# Design review: a nanobody against an Arachis globin

The starting design was a 123-residue nanobody that sat against a helical face of a globin domain-containing protein from Arachis, touching it with all three CDR loops. Nothing here was measured: every structure and every effect on binding is a prediction.

Target sequence: MEFTEEQEALVVNSWDVLKNNSADLGLKFFLKIFSAAPAATALFSYLKDSKVPLDQNPKLKTHATIVFVMIGESAIQLRKTGKAMDESDLKHLGAVHFKFGVLHEHFQVARKALLETIKEGGGELWSPALSNAWGVAYDHLVASIESQIK

Starting nanobody: QVQLVETGGGLVQAGGSLRLSCAASGSISSIKEMGWFRQAPGKEREFVATIYPRLGITYYADSVKGRFTISRDNGKNMVYLQMHSLKPEDTAIYYCAASLFYALGDEEDFDYWGQGTQVTVSS

Residues are numbered sequentially along each chain, without an antibody numbering scheme. In CDR1, Lys32 formed a salt bridge with target Asp89. In CDR2, Tyr52, Leu55 and Ile57 gathered around target Ile66, with Ile57 also reaching Thr65, while Tyr59 lay against target Pro58 and Lys59.

In CDR3, Phe101 rested on target His92 and Leu93, and Tyr102 on target Ile66 and Met70. Leu104 met target His63 and made a backbone hydrogen bond to target Lys59, which also formed a salt bridge with binder Asp106.

## 1. Leucine in place of Tyr52

With leucine in place of Tyr52, predicted binding was greatly reduced. The tyrosine had packed against target Ile66, and the variant could not be placed on the target with confidence. Leucine is hydrophobic but lacks the flat ring and the hydroxyl, so hydrophobicity alone appeared insufficient here. The starting design remained the baseline.

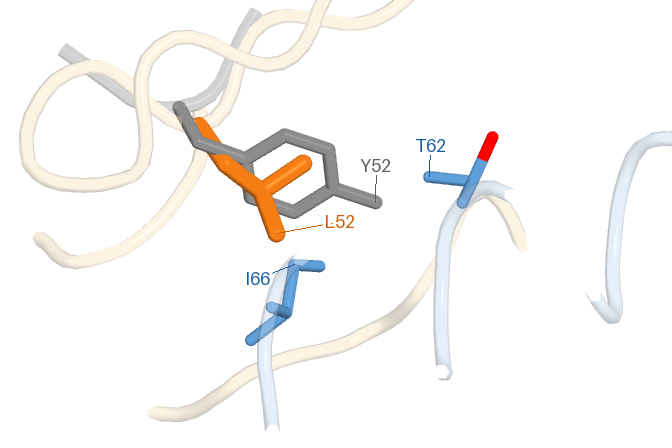
Leucine (orange) in place of Tyr52 (gray), overlaid on the earlier pose, with target Thr62 and Ile66 in blue. Here and below, any dashes link polar atoms that lie close in one sampled model; the text follows the consensus of the predictions, so the two can differ.

## 2. Glutamate in place of Asp106

Glutamate in place of Asp106 left predicted binding essentially unchanged. Both acids formed a salt bridge with target Lys59, suggesting that this part of CDR3 could accommodate an extra methylene without profiting from it. The change was not kept.

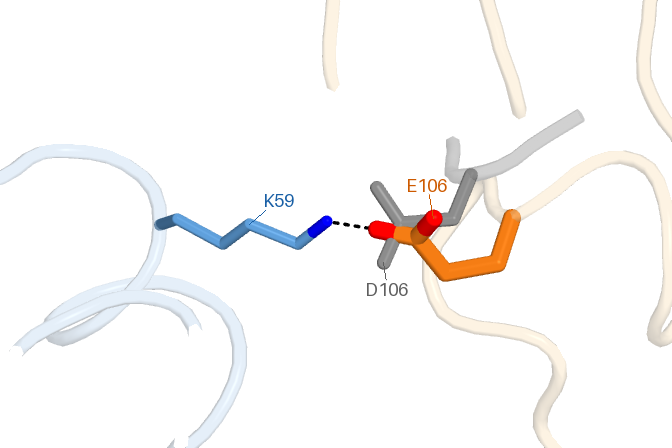
Glutamate in place of Asp106, beside target Lys59.

## 3. Lysine in place of Asp109

Lysine in place of Asp109 made no appreciable difference to predicted binding. Neither side chain at this CDR3 position held a lasting contact with the target, which may be why the charge reversal was tolerated in this design. The baseline retained aspartate.

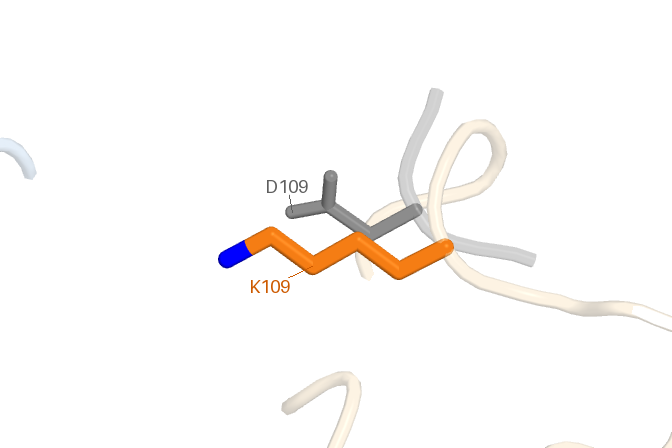
Lysine in place of Asp109, with no target residue near enough to show.

## 4. Glutamine in place of Leu100

Glutamine in place of Leu100 was predicted to weaken binding. The leucine had only grazed target His92, yet the variant had no reliable docking position. So light a contact does not explain the loss, although a polar amide might have altered how CDR3 arranged itself. Leucine stayed.

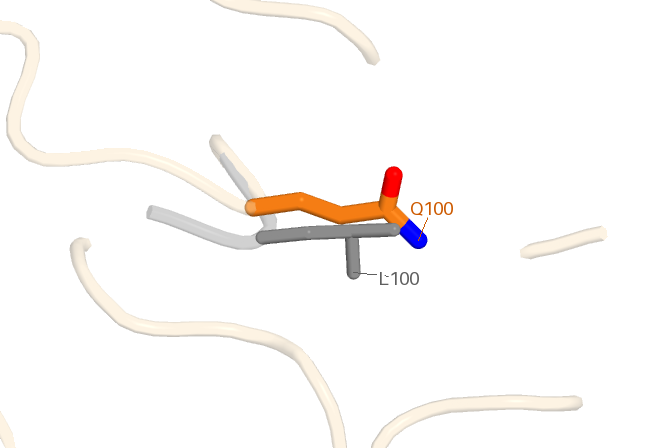
Glutamine in place of Leu100, with no target residue within drawing range.

## 5. Histidine in place of Ile57, threonine in place of Leu104

Histidine in place of Ile57, together with threonine in place of Leu104, sharply reduced predicted binding. Ile57 had covered target Thr65 and Ile66, while Leu104 had engaged target His63 and Lys59. No dependable pose emerged for the variant. Making two hydrophobic contact residues more polar plausibly cost packing, but the loss could not be assigned to either alone. Both changes were dropped.

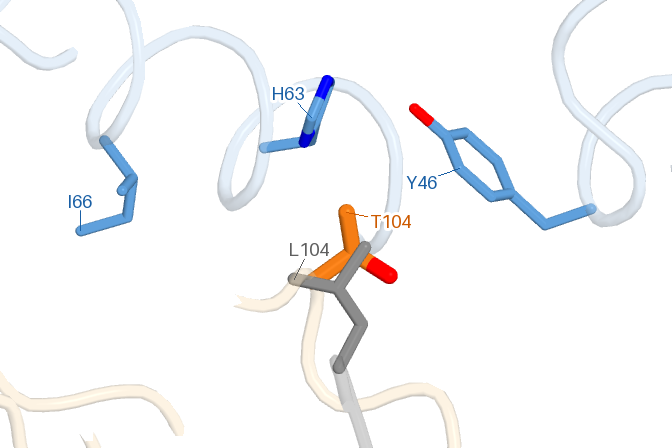
Threonine in place of Leu104, near target Tyr46, His63 and Ile66.

## 6. Arginine in place of Lys32, phenylalanine in place of Leu55, isoleucine in place of Tyr102

Arginine in place of Lys32, phenylalanine in place of Leu55 and isoleucine in place of Tyr102 together improved predicted binding. Arg32 preserved the salt bridge to target Asp89 and added packing against His92. Where Leu55 had touched target Ile66, Phe55 lay across Val69, Met70 and Glu73, a partly hydrophobic stretch suited to a broad ring. Ile102 stayed on target Ile66 and exchanged Met70 for His63.

Elsewhere, binder Arg54 gained a salt bridge to target Asp89, Ile57 reached target Val69, and Leu104 reached target Tyr46. Phe101 lost its contact with target Leu93, and Leu104 its backbone hydrogen bond. Wider packing and a second positive charge at Asp89 may have outweighed those losses, though this step isolated none of the changes. All three entered the baseline.

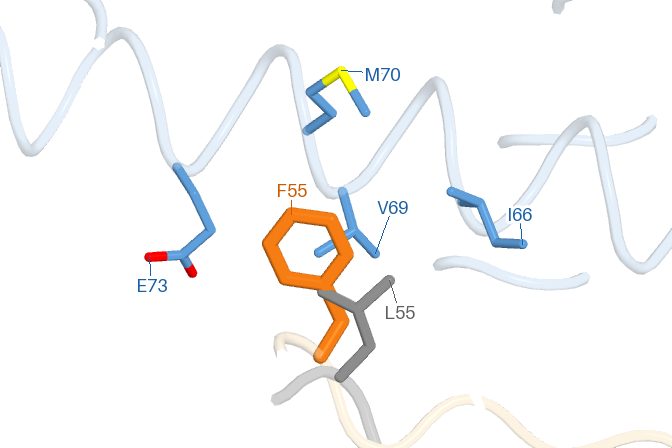
Phenylalanine in place of Leu55, with target Ile66, Val69, Met70 and Glu73.

## 7. Lysine in place of Asp109, on the new baseline

Lysine in place of Asp109 was now predicted to strengthen binding greatly. The aspartate had made no stable contact and the lysine merely brushed target Ser45, while binder Asp106 lost its salt bridge to target Lys59. These contacts do not account for so large a gain. The same change had been neutral in step 3, so its effect seemed to depend on the surrounding sequence. Lys109 was carried forward.

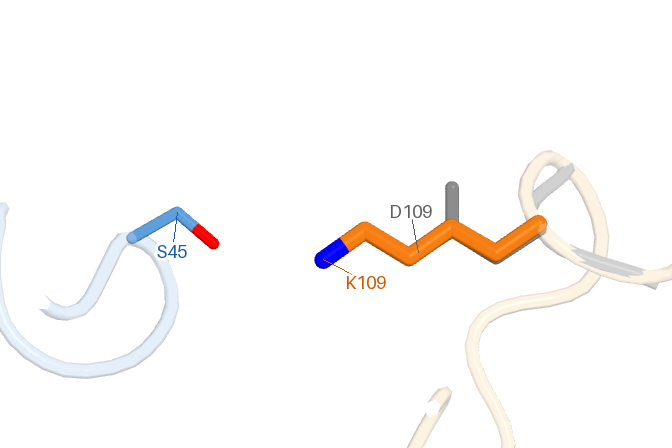
Lysine in place of Asp109, near target Ser45.

## 8. Glutamate in place of Asp106, with Lys109 present

With glutamate in place of Asp106, predicted binding was again about the same. The longer acid restored the salt bridge to target Lys59, and binder Lys109 gained a hydrogen bond to target Ser45. Such polar pairs often do little more than repay the cost of displacing water, which may have applied here. Asp106 was retained.

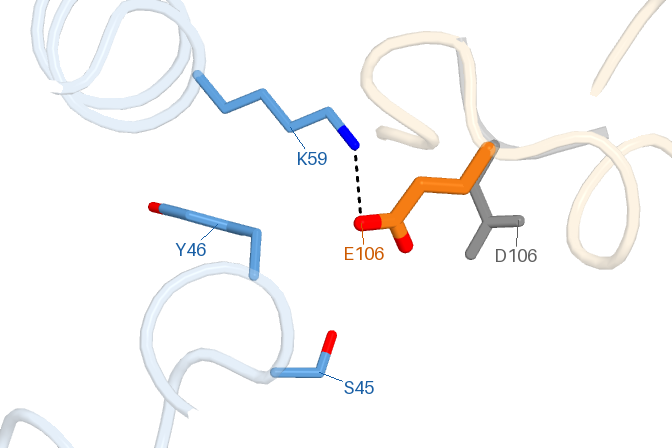
Glutamate in place of Asp106, with target Ser45, Tyr46 and Lys59.

## 9. Tyrosine in place of Phe110

Tyrosine in place of Phe110 left predicted binding effectively unchanged. Neither ring in this CDR3 position consistently touched the target, but other contacts shifted. Phe55 gained target Ile66, Phe101 regained target Leu93, and Leu104 recovered its backbone hydrogen bond. In exchange, Arg32, Ile57 and Leu104 lost packing on target His92, Val69 and Tyr46, respectively. The shifts may have balanced out, and the baseline stood.

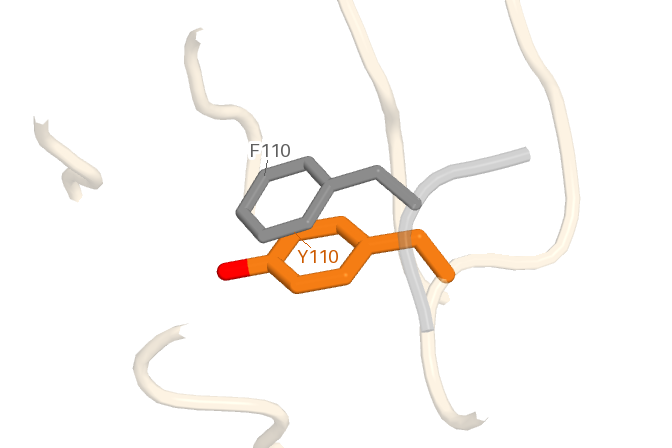
Tyrosine in place of Phe110, with no target residue close enough to appear.

## 10. Leucine in place of Tyr52, serine in place of Lys109

Combining leucine in place of Tyr52 with serine in place of Lys109 was predicted to weaken binding severely. Tyr52 had rested on target Ile66 and Lys109 had skimmed target Ser45, whereas the variant's placement was uncertain. The leucine was the likelier cause, given step 1, but a contribution from serine could not be excluded. Neither was kept.

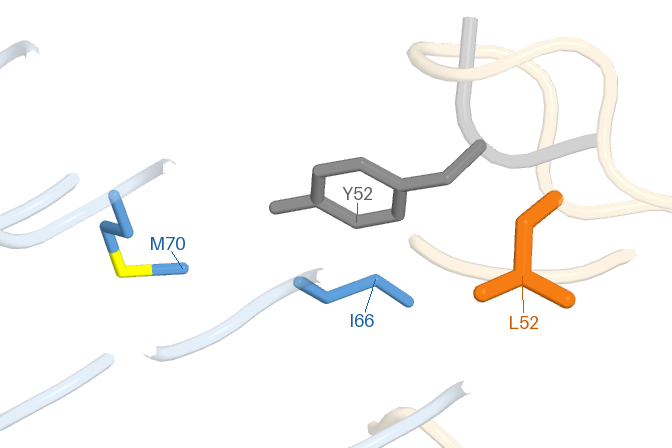
Leucine in place of Tyr52, near target Ile66 and Met70.

## 11. Tyrosine in place of Arg32, asparagine in place of Arg54

With tyrosine in place of Arg32 and asparagine in place of Arg54, predicted binding was much reduced. Both salt bridges to target Asp89 disappeared. Tyr32 lay against target Met70 instead of His92, Asn54 found no steady partner, and Phe55 lost target Glu73. The result suggested that Asp89 needed a positive partner, without showing which arginine mattered more. Both arginines stayed.

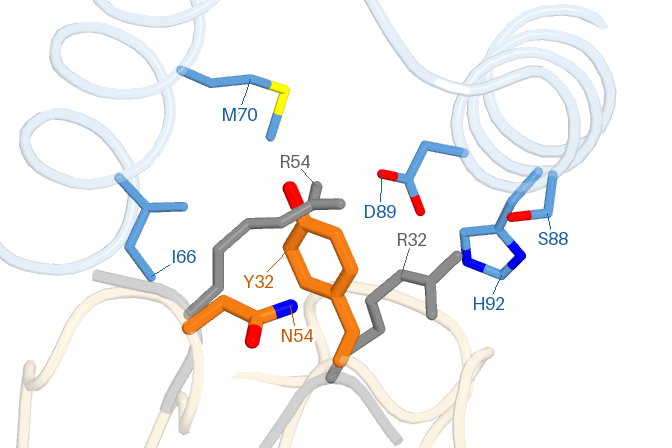
Tyrosine in place of Arg32 and asparagine in place of Arg54, with target Met70, Asp89 and His92 among the residues shown.

## 12. Lysine in place of Arg32, phenylalanine in place of Tyr52

Lysine in place of Arg32 and phenylalanine in place of Tyr52 greatly reduced predicted binding. Lys32 held the salt bridge to target Asp89 but lost His92, and Phe52 still packed against target Ile66. These small differences in contacts explained little of the drop. The missing tyrosine hydroxyl, the missing arginine packing or both could have been responsible. The pair was discarded.

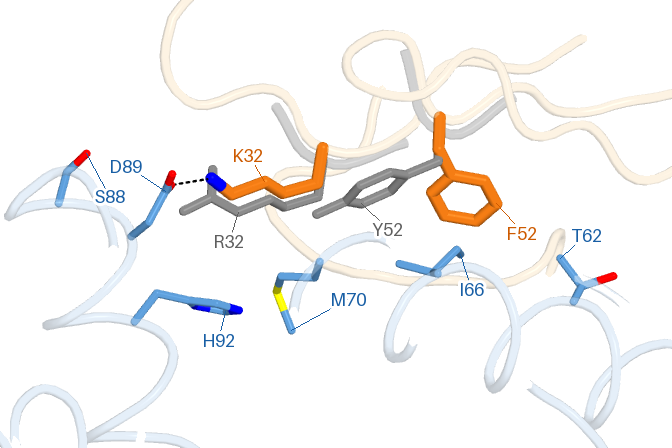
Lysine in place of Arg32 and phenylalanine in place of Tyr52, with target residues including Thr62, Ile66, Asp89 and His92.

## 13. Histidine in place of Phe55

Histidine in place of Phe55 was predicted to weaken binding. It still reached target Val69 and Glu73 but no longer touched Met70. A smaller, more polar ring probably made a poorer partner for methionine, whose thioether side chain packs well against phenyl rings. Phe55 remained in the baseline.

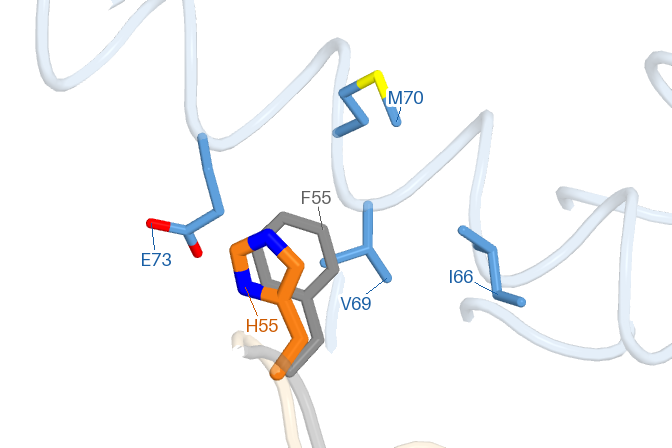
Histidine in place of Phe55, facing target Ile66, Val69, Met70 and Glu73.

## 14. Tryptophan in place of Pro53, alanine in place of Phe101

With tryptophan in place of Pro53 and alanine in place of Phe101, predicted binding was improved. Position 53 in CDR2 had no persistent target contact before or after, and Ala101 only grazed target His92, where the phenylalanine had packed. The contacts therefore offered no explanation. An effect on loop shape was possible, but neither change was tested alone. Both joined the baseline.

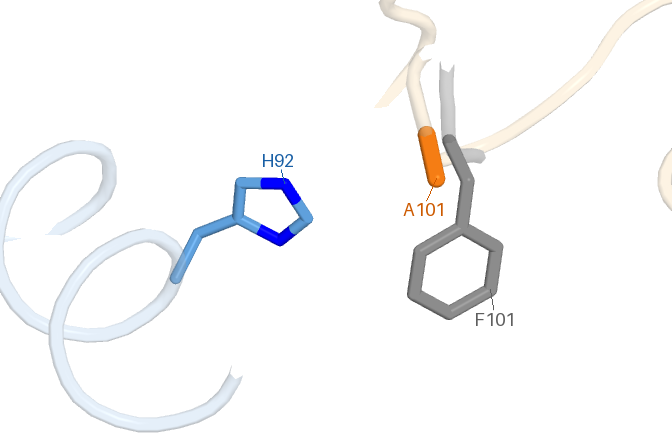
Alanine in place of Phe101, beside target His92.

## 15. Lysine in place of Arg32, proline in place of Leu100

Lysine in place of Arg32 with proline in place of Leu100 left predicted binding roughly unchanged. This time lysine maintained both the salt bridge to target Asp89 and the packing on His92, while proline touched His92 as lightly as leucine had. This tolerance of lysine pointed toward Phe52 as the cause of the loss in step 12, although the backgrounds differed. Neither change was adopted.

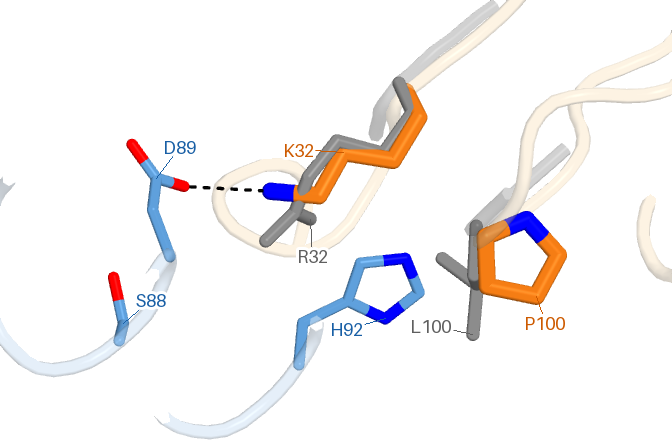
Lysine in place of Arg32 and proline in place of Leu100, with target Ser88, Asp89 and His92.

## 16. Proline in place of Leu100, aspartate in place of Lys109

Proline in place of Leu100 and aspartate in place of Lys109 had no clear effect on predicted binding. Pro100 again brushed target His92, and Asp109 gave up the faint contact with target Ser45. Undoing the change from step 7 thus carried no evident cost in this setting, another sign that the value of lysine depended on context. The baseline stayed as it was.

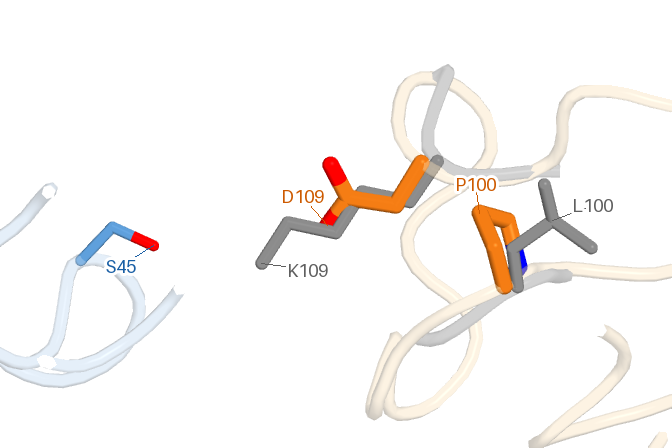
Proline in place of Leu100 and aspartate in place of Lys109, with target Ser45.

## The final design and what the target wants

The best design was the one from step 14, with predicted binding greatly improved over the start and a confidently modelled interface. It carried Arg32, Trp53, Phe55, Ala101, Ile102 and Lys109.

Final nanobody: QVQLVETGGGLVQAGGSLRLSCAASGSISSIREMGWFRQAPGKEREFVATIYWRFGITYYADSVKGRFTISRDNGKNMVYLQMHSLKPEDTAIYYCAASLAIALGDEEKFDYWGQGTQVTVSS

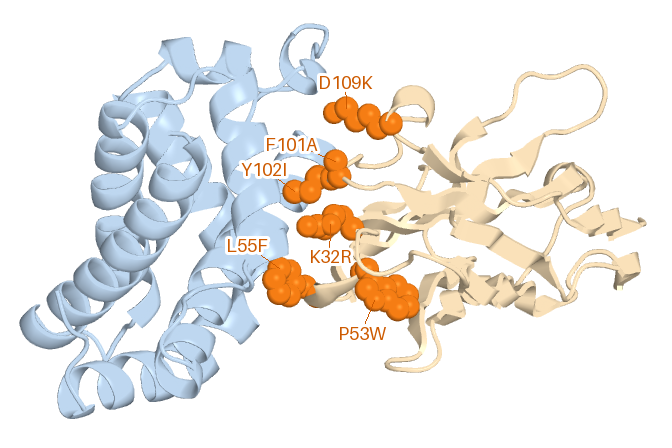
The final complex, with the target pale blue, the binder pale orange and the side chains that differ from the start as orange spheres.

The predictions favored hydrophobic and aromatic cover for the target helix bearing Ile66, Val69 and Met70. Binder Tyr52, Ile57 and Ile102 converged on Ile66, and a phenyl ring at position 55 spanned Val69, Met70 and Glu73. Binder Leu104 extended the packing to target Tyr46, Lys59, Thr62 and His63, while Tyr59, never varied, covered target Pro58 and Lys59. The predictions also favored positive charge facing target Asp89, supplied by arginine at position 32, or lysine in some backgrounds, with Arg54 left in place.

Trp53 with Ala101, and Lys109 in one background, were favored for reasons the contacts did not reveal, whereas restoring a salt bridge from position 106 brought no predicted benefit. The predictions argued against replacing Tyr52, probably even with phenylalanine, and against histidine at 55, glutamine at 100, making 57 and 104 polar together, or removing both positive charges near target Asp89.